Side-chain changes at the interface of an antibody Fv with ZapC

The target is the cell division protein ZapC from Idiomarina loihiensis: MESESHWLWLFNTESGKLSVKLSDTDVFDTPYKPSQLVNIHFNEQMMDIEDATTFQIVSETLEAYPADKMPCAPQNAALNATAWCRFGRPQMPQSWHFQKSDISEWPLERRLCELNSGFDQGLFLILDTDDEFATCLLLSEGMQLSAIKSLRQYHVIKVTLNRLLPATVDLALSAQSNWGQQLA

The starting Fv, numbered sequentially along each chain, is: VH: QVQLVQSGAEVKKPGASVKLSCKASGYTFTEYYINWVRQAPGKGLEWIARIYPGSGSTYYNEKFKGRATLTADKSTSTAYMQLSSLRSEDTAVYFCARDSPAYWLKGYFDYWGQGTTVTVSS VL: DIVMTQSPSSLSASVGDRVTITCKASQGISSYVAWYQQKPGKAPKALIYSASTLQSGVPDRFTGSGSGTDFTLTISSLQPEDFADYFCQQHNSYPLTFGGGTKVEIK

A model of the two together, with the target as the first chain:
Amino acid sequence: MESESHWLWLFNTESGKLSVKLSDTDVFDTPYKPSQLVNIHFNEQMMDIEDATTFQIVSETLEAYPADKMPCAPQNAALNATAWCRFGRPQMPQSWHFQKSDISEWPLERRLCELNSGFDQGLFLILDTDDEFATCLLLSEGMQLSAIKSLRQYHVIKVTLNRLLPATVDLALSAQSNWGQQLA
Amino acid sequence: QVQLVQSGAEVKKPGASVKLSCKASGYTFTEYYINWVRQAPGKGLEWIARIYPGSGSTYYNEKFKGRATLTADKSTSTAYMQLSSLRSEDTAVYFCARDSPAYWLKGYFDYWGQGTTVTVSS
Amino acid sequence: DIVMTQSPSSLSASVGDRVTITCKASQGISSYVAWYQQKPGKAPKALIYSASTLQSGVPDRFTGSGSGTDFTLTISSLQPEDFADYFCQQHNSYPLTFGGGTKVEIK
């Protein structure tokens, strides 16, 4: 889709809002506060080719899943993912909120994961991994982390790889033979 | 200017080892993966392994596990691949290639070294 | 391992022709496809990533398309410098795998 080549990053210094201007009448607000962001010294800024590529590939990755299995619109997740990849402040790991898994390696093709706080289990989009950590964006409509702490949809948390669980939607598709590939 | 400059051609006998080098310049060496890919004469491309120089973390194609060893020297911005127990089938041009730290582009090679020819013959 | 089946294995065309090269993945890989050009005795050169995004410095006569399993590289008006081998490559899963290549010969 060529519309994202005309999209603009907007930063409103009065409200502290990072947004995407999709058209003259459509503005998409991200949920991120200025304290969570870097490189926000602008009013308007063109999305570059890397931003458009990120949006496209995230949208297509999420659109491969049945809509009734996803807790959000793929485009909303992709806009927030693109915003975080561009402007998100590097995160300190917060693995202590989550139960350990038996996983020591994470396959590249697994772009979704789940995390279990013991209070809740949420679906996440992986935005980045290295040899020790994953940066994860919450797709579920909120997730309780402790008795007094919650994570809101599209917010980002960094964890060690041994906290990642296979996403239930991926396990269901794998169990159905080639059915998931044929639907793409 | 991003550059990957590889070591010179090698001639080896079966059973020997070879250690190839790939010196990076024009970017922050520790922030990008280095991959090794080979091309036998008249054949296609075959991925061998990759290393993240920032941590030393490696991942190998199962075909080369046990024979290939990747290392990196941060102080010289140089990646190395050692291939042991060489056979005539290992005769190929060996390339190093950089891939992006961007998660969605992992495994895409934007810059390649010039290649090192390794010939294995008795 | 994901098998990338590339066709044709070779083709001959005249300067100015439209050339289409296809690549089929053995399973769904979304848009995790790159295309490379390789001239004799040289390293591959990146043309396209994410199925359709043109690498910086690559002429716009090169276009990539496809998602899922079926991908194409099109050269809209073949030039003499486009004589080369072309490879698709998936970057969805390890091990990274390449198509068998297409040799483009200019008549």
């Amino acid at each position: 889709m060529e519309s994202e080549s005309h999209w603009l990053w907007l930063f409103n210094t009065e409200s502290g809002k990072l947004s995407v201007k999709l058209s003259d009448t459509d503005v998409f607000d991200t949920p991120y506060k200025p304290s969570q962001l870097v490189n926000i010294h602008f009013n308007e800024q063109m999305m570059d080719i890397e931003d458009a590529t990120t949006f496209q590939i995230v949208s297509e990755t999420l659109e491969a899943y049945p809509a009734d299995k996803m807790p959000c619109a793929p485009q909303n997740a992709a806009l927030n993912a693109t915003a975080w990849c561009r402007f998100g402040r590097p995160q300190m790991p917060q693995s202590w909120h989550f139960q350990k898994s038996d996983i020591s390696e994470w396959p590249l093709e697994r772009r979704l994961c789940e995390l279990n706080s013991g209070f809740d289990q949420g679906l996440f989009l992986i935005l980045d991994t290295d040899d020790e950590f994953a940066t994860c964006l919450l797709l579920s409509e909120g997730m309780q982390l402790s008795a007094i702490k919650s994570l809101r949809q599209y917010h980002v948390i960094k964890v060690t790889l041994n906290r990642l669980l296979p996403a239930t939607v991926d396990l269901a598709l794998s169990a159905q033979s080639n059915w998931g590939q044929q639907l793409a | 200017q991003v550059q990957l400059v590889q070591s010179g051609a090698e001639v080896k006998k079966p059973g020997a080892s070879v250690k190839l080098s790939c010196k990076a310049s024009g970017y922050t060496f520790t922030e990008y993966y280095i991959n090794w890919v080979r091309q036998a004469p008249g054949k296609g491309l075959e991925w061998i392994a990759r290393i993240y120089p920032g941590s030393g973390s490696t991942y190998y194609n199962e075909k080369f596990k046990g024979r290939a060893t990747l290392t990196a020297d941060k102080s010289t911005s140089t990646a190395y691949m050692q291939l042991s127990s060489l056979r005539s089938e290992d005769t190929a041009v060996y390339f190093c290639a950089r891939d992006s730290p961007a998660y969605w582009l992992k495994g895409y090679f934007d810059y390649w070294g010039q290649g090192t020819t390794v010939t294995v013959s008795s | 391992d994901i098998v990338m089946t590339q066709s044709p294995s070779s083709l001959s065309a005249s300067v100015g022709d439209r050339v289409t090269i296809t690549c089929k993945a053995s399973q769904g890989i979304s848009s995790y496809v790159a295309w490379y050009q390789q001239k004799p005795g040289k390293a591959p050169k990146a043309l396209i990533y994410s199925a359709s995004t043109l690498q910086s410095g690559v002429p716009d006569r090169f276009t990539g398309s496809g998602s899922g399993t079926d991908f194409t590289l099109t050269i809209s008006s073949l030039q003499p410098e486009d004589f080369a081998d072309y490879f698709c490559q998936q970057h969805n899963s390890y091990p990274l795998t390449f198509g068998g290549g297409t040799k483009v010969e200019i008549k």

Every structure and outcome described here is a computed view of the interface, not a laboratory measurement.

The first trial makes heavy-chain E31R+K65Q+S100T, at positions with no stable target contact. This yields a binder predicted to grip the target far less firmly than the starting design does. The Fv adopts a different pose, in which heavy-chain R31 hydrogen-bonds to target T54 and heavy-chain T100 meets target I49 and T53. These contacts apparently do not make up for the original arrangement, and the starting sequence remains the working design.

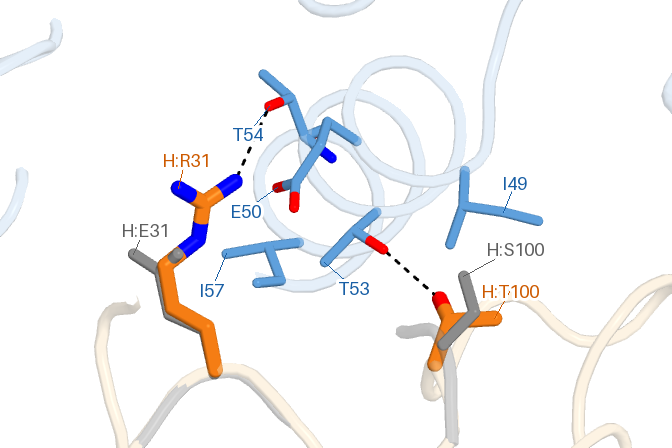
Heavy-chain E31R+S100T near target I49, T53, T54 and I57, with the old binder overlaid on the new pose, old side chains in gray, new ones in orange and target residues in blue. Each close-up shows one of several predicted models, with close polar atoms joined by dashes; only those that persist from model to model count as bonds in the text.

The second trial combines heavy-chain S100T with light-chain S31N+T53I. Light-chain S31 hydrogen-bonds to target E60, while light-chain T53 rests against target I49 and hydrogen-bonds to target T53. If these substitutions are made, binding is expected to be much poorer. The asparagine keeps the bond to E60, but the isoleucine exchanges both threonine contacts for packing against target Q56. Losing the hydroxyl may contribute, although its effect is not isolated.

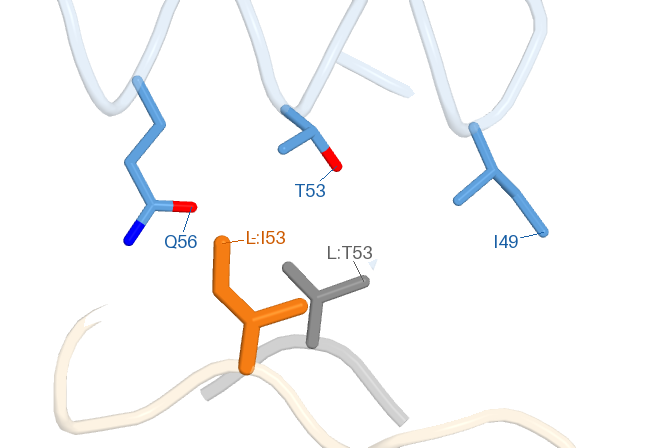
Light-chain T53I beside target I49, T53 and Q56.

In the third trial, the binder is modified through heavy-chain D99E+S100T, at two CDR-H3 positions that do not steadily touch the target. Its predicted affinity falls sharply. No reliable placement of the Fv emerges, so contacts cannot explain the loss.

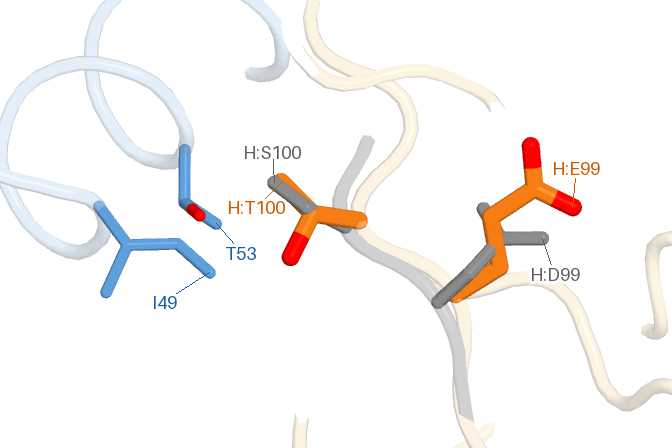
Heavy-chain D99E+S100T near target I49 and T53, with the old binder overlaid on the new pose.

The fourth trial makes heavy-chain Y52Q + light-chain K24Q, again replacing residues without lasting target contacts. The resulting binder is predicted to grip more firmly and becomes the working design. Neither glutamine engages the target, although light-chain N92 gains a hydrogen bond to target R111. Any benefit is presumably indirect.

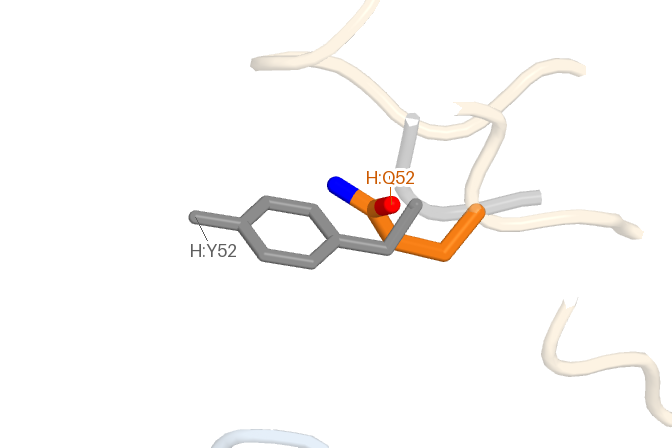
Heavy-chain Y52Q, with no target residue near enough to draw.

The fifth trial reverses both substitutions and adds a leucine, giving heavy-chain Q52Y+S100L + light-chain Q24K. None of the outgoing residues holds a target contact. With these changes, binding is expected to be comparable, and the working design stands. The leucine finds no partner; light-chain N92 loses its added bond, while light-chain T53 gains one to target T53. The leucine may offset the reversions indirectly, but the contacts do not settle this.

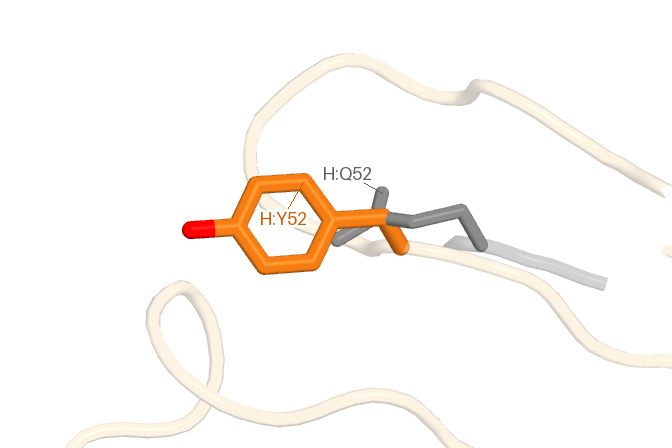
Heavy-chain Q52Y, with no target residue within drawing range.

The sixth trial introduces heavy-chain S55R+K106R. The serine hydrogen-bonds to target D131, and the lysine lies against target L108 and bonds to the backbone of T129. Modelled affinity holds steady, and the pair is not adopted. Heavy-chain R55 forms salt bridges with target D130 and E132, while heavy-chain R106 pairs with target D128 and keeps the backbone bond. Arginine suits this acidic stretch, but light-chain N92 loses hydrogen bonds to target E109 and R111, which may cancel the gain.

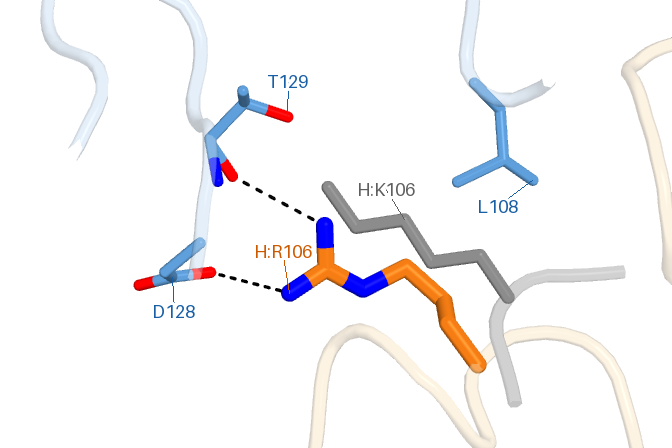
Heavy-chain K106R beside target L108, D128 and T129.

The seventh trial repeats heavy-chain S55R+K106R and adds light-chain L96Y, replacing a CDR-L3 leucine that has no regular target partner. This yields a binder predicted to hold the target more firmly, and all three substitutions enter the working design. Light-chain Y96 and heavy-chain Y103 now both pack against target L108, and Y103 bonds to its backbone. Heavy-chain R50 and R106 form salt bridges with target D131 and D128, respectively, though heavy-chain R55 only grazes D130 and some light-chain hydrogen bonds disappear. Since only L96Y distinguishes this variant from the previous one, the larger ring reaching L108 probably supplies the gain, at least alongside these arginines.

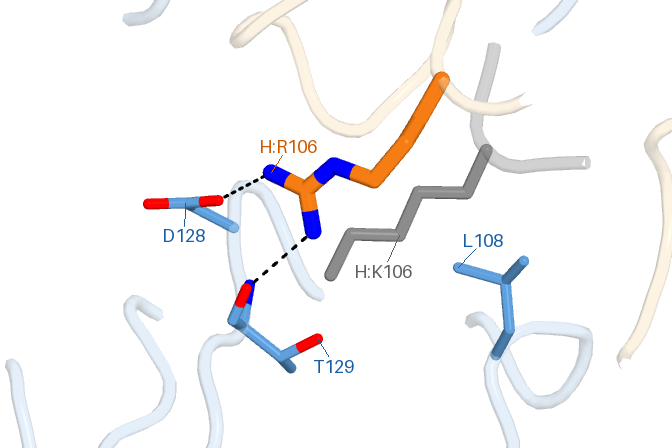
Heavy-chain K106R with target L108, D128 and T129.

The eighth trial makes heavy-chain R50K+R106L + light-chain S30F+S50H+S93L. The arginines pair with target D131 and D128. Light-chain S30 brushes target T61, light-chain S50 skims target T53 and I57, and light-chain S93 rests on target E109. If all five are replaced, binding is expected to be far poorer. The complex cannot be modelled with confidence; disrupted salt bridges and crowding at the former serines are plausible but unseparated causes.

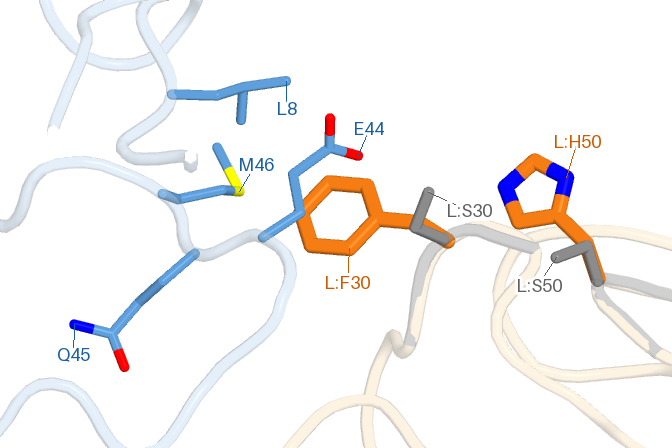
Light-chain S30F+S50H near target L8, E44, Q45 and M46, with the old binder overlaid on the new pose.

The ninth trial modifies the binder through heavy-chain S57K+Y103F+R106S + light-chain Y49R. Heavy-chain S57 bonds to target D131, Y103 sits among target L108, R111 and I126 to T129, and R106 holds target D128 and T129; light-chain Y49 leans on target T53. Predicted affinity falls steeply. The phenylalanine preserves the packing but cannot bond to the L108 backbone, the new serine makes no contact, and heavy-chain R50 loses its salt bridge. These losses seem to outweigh new salt bridges from heavy-chain K57 to target D131 and E132 and from light-chain R49 to target E50.

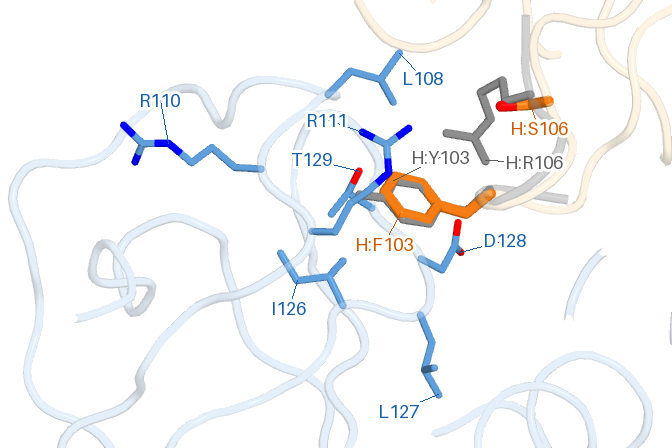
Heavy-chain Y103F+R106S among target L108, R111 and I126 to T129.

The tenth trial makes heavy-chain K65Q+S100T+A102R+Y108W + light-chain V33L, all at positions lacking steady target contacts. The binder is predicted to grip slightly more firmly, and all five substitutions are carried forward. Of the new residues, only heavy-chain R102 reaches the target, forming salt bridges with E50 and D51 on a helix. This charge pairing is a plausible, though unisolated, source of the gain. S100T, present in three earlier large losses, appears tolerable in this setting.

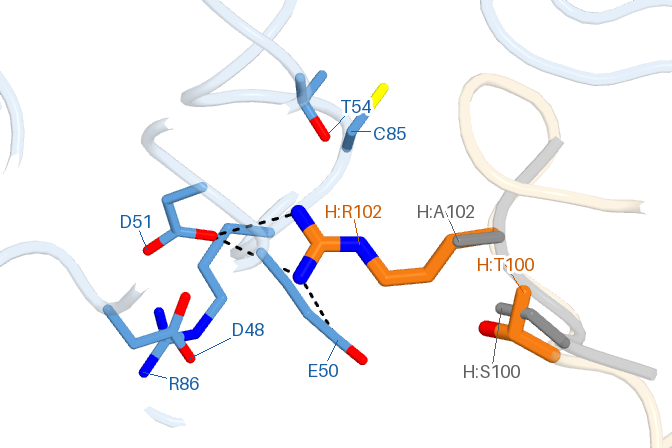
Heavy-chain A102R+S100T near target D48, E50, D51 and T54.

The eleventh trial makes heavy-chain Q52K+S57Y + light-chain L33V. Of the outgoing residues, only the serine touches the target, at D131. With these substitutions, binding is expected to be similar, so the working design is unchanged. The tyrosine packs against target D131 and E132 and hydrogen-bonds to the latter, while heavy-chain R55 loses its salt bridge to target D130, suggesting an even exchange.

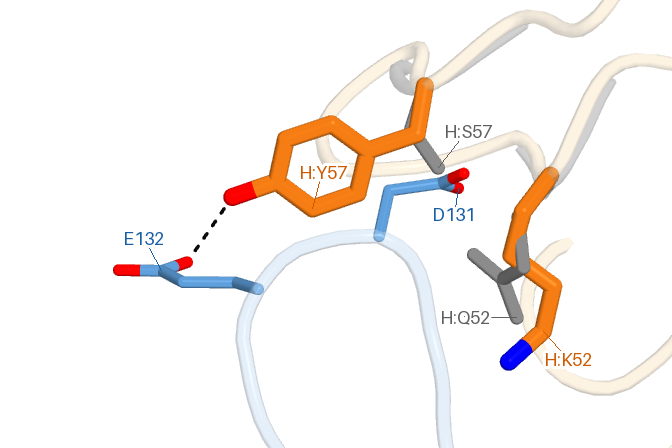
Heavy-chain S57Y+Q52K beside target D131 and E132.

The twelfth trial introduces heavy-chain Y103V + light-chain S31K+T53Y. The outgoing tyrosine spans target L108, R111 and I126 to D128, the serine bonds to target E60, and the threonine contacts target I49 and T53. Computed affinity drops greatly. The valine touches only D128, and heavy-chain R102 and R106 lose salt bridges to target D51 and D128, respectively. Light-chain K31 pairs with target E60 and light-chain Y53 finds new packing, but these probably cannot replace the ring at heavy-chain position 103.

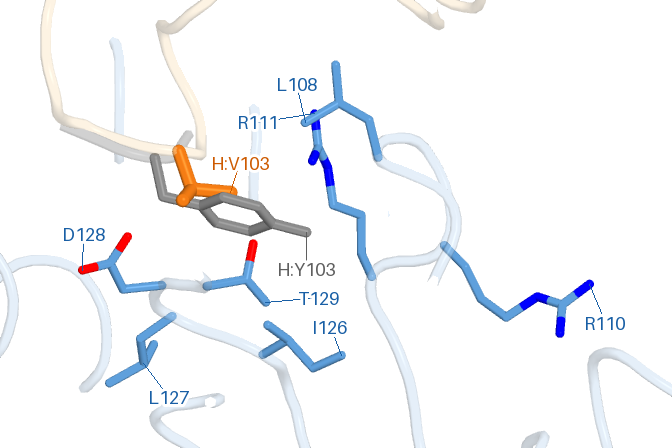
Heavy-chain Y103V among target L108, R111 and I126 to T129.

The thirteenth trial changes that same tyrosine alone, through heavy-chain Y103T. This yields a binder predicted to grip less firmly than the working design. The threonine contacts target L127, hydrogen-bonds to D128 and keeps a backbone bond to R111, but no longer reaches L108 or I126. Heavy-chain R106 also releases target D128 and T129. A short side chain seems unable to fill this site or support the neighbouring contacts.

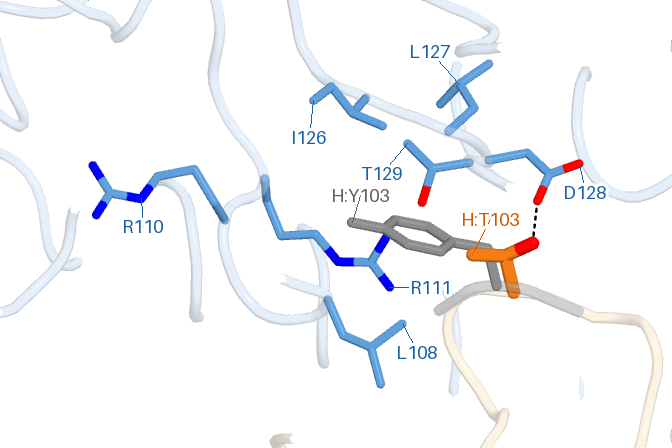
Heavy-chain Y103T among target L108, R111 and I126 to T129.

The fourteenth trial makes heavy-chain E31S, at a CDR-H1 position with no persistent target contact. Binding is expected to be comparable, and the substitution is not kept. Heavy-chain R55 and Y59 pick up contacts elsewhere, but the serine makes none, which suggests that the position contributes little in this pose.

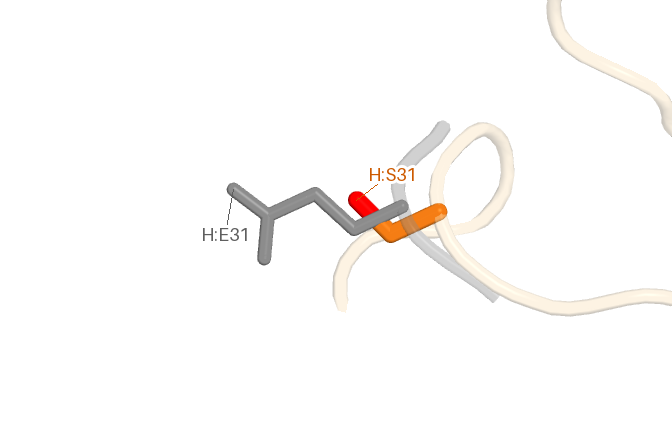
Heavy-chain E31S, with no target residue close enough to show.

The best design overall comes from the tenth trial and is predicted to bind far better than the start. It carries heavy-chain Y52Q+S55R+K65Q+S100T+A102R+K106R+Y108W and light-chain K24Q+V33L+L96Y.

Its sequence is: VH: QVQLVQSGAEVKKPGASVKLSCKASGYTFTEYYINWVRQAPGKGLEWIARIQPGRGSTYYNEKFQGRATLTADKSTSTAYMQLSSLRSEDTAVYFCARDTPRYWLRGWFDYWGQGTTVTVSS VL: DIVMTQSPSSLSASVGDRVTITCQASQGISSYLAWYQQKPGKAPKALIYSASTLQSGVPDRFTGSGSGTDFTLTISSLQPEDFADYFCQQHNSYPYTFGGGTKVEIK

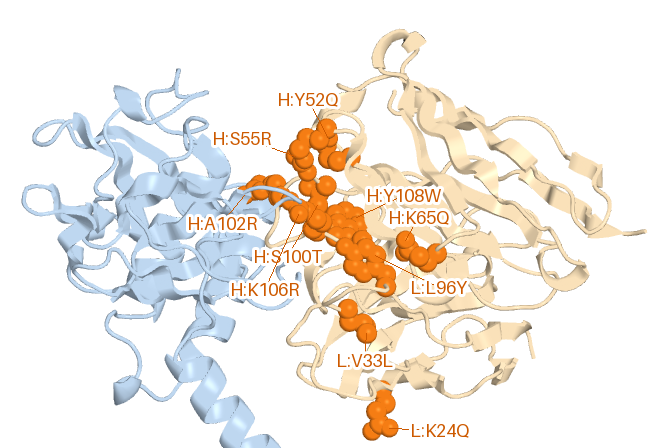
The whole final complex, with the target in pale blue, the binder in pale orange and side chains that differ from the start as orange spheres.

The predictions favor an aromatic centre in CDR-H3. Heavy-chain Y103 spans the target's L108 to R111 loop and I126 to D128 strand, while heavy-chain W104, never varied here, packs against target I57, V58, L125 and L127. Light-chain tyrosines extend this centre, with Y32 on target I57 and R111, and Y94 and Y96 on target L108. Around it, the favored design sets arginines against acidic residues: heavy-chain R50, R55 and R106 meet target D131, D130 and D128, and heavy-chain R102 meets target E50 and D51. Small hydroxyl side chains at heavy-chain 57 and light-chain 31 and 53 supply hydrogen bonds.

Extra salt bridges alone do not reliably improve predicted binding. The clearest change to avoid is a short side chain at heavy-chain 103. Removing the positive charge at heavy-chain 106, or replacing heavy-chain D99 or light-chain T53, also accompanies large predicted losses, although each is seen only in combination with other substitutions.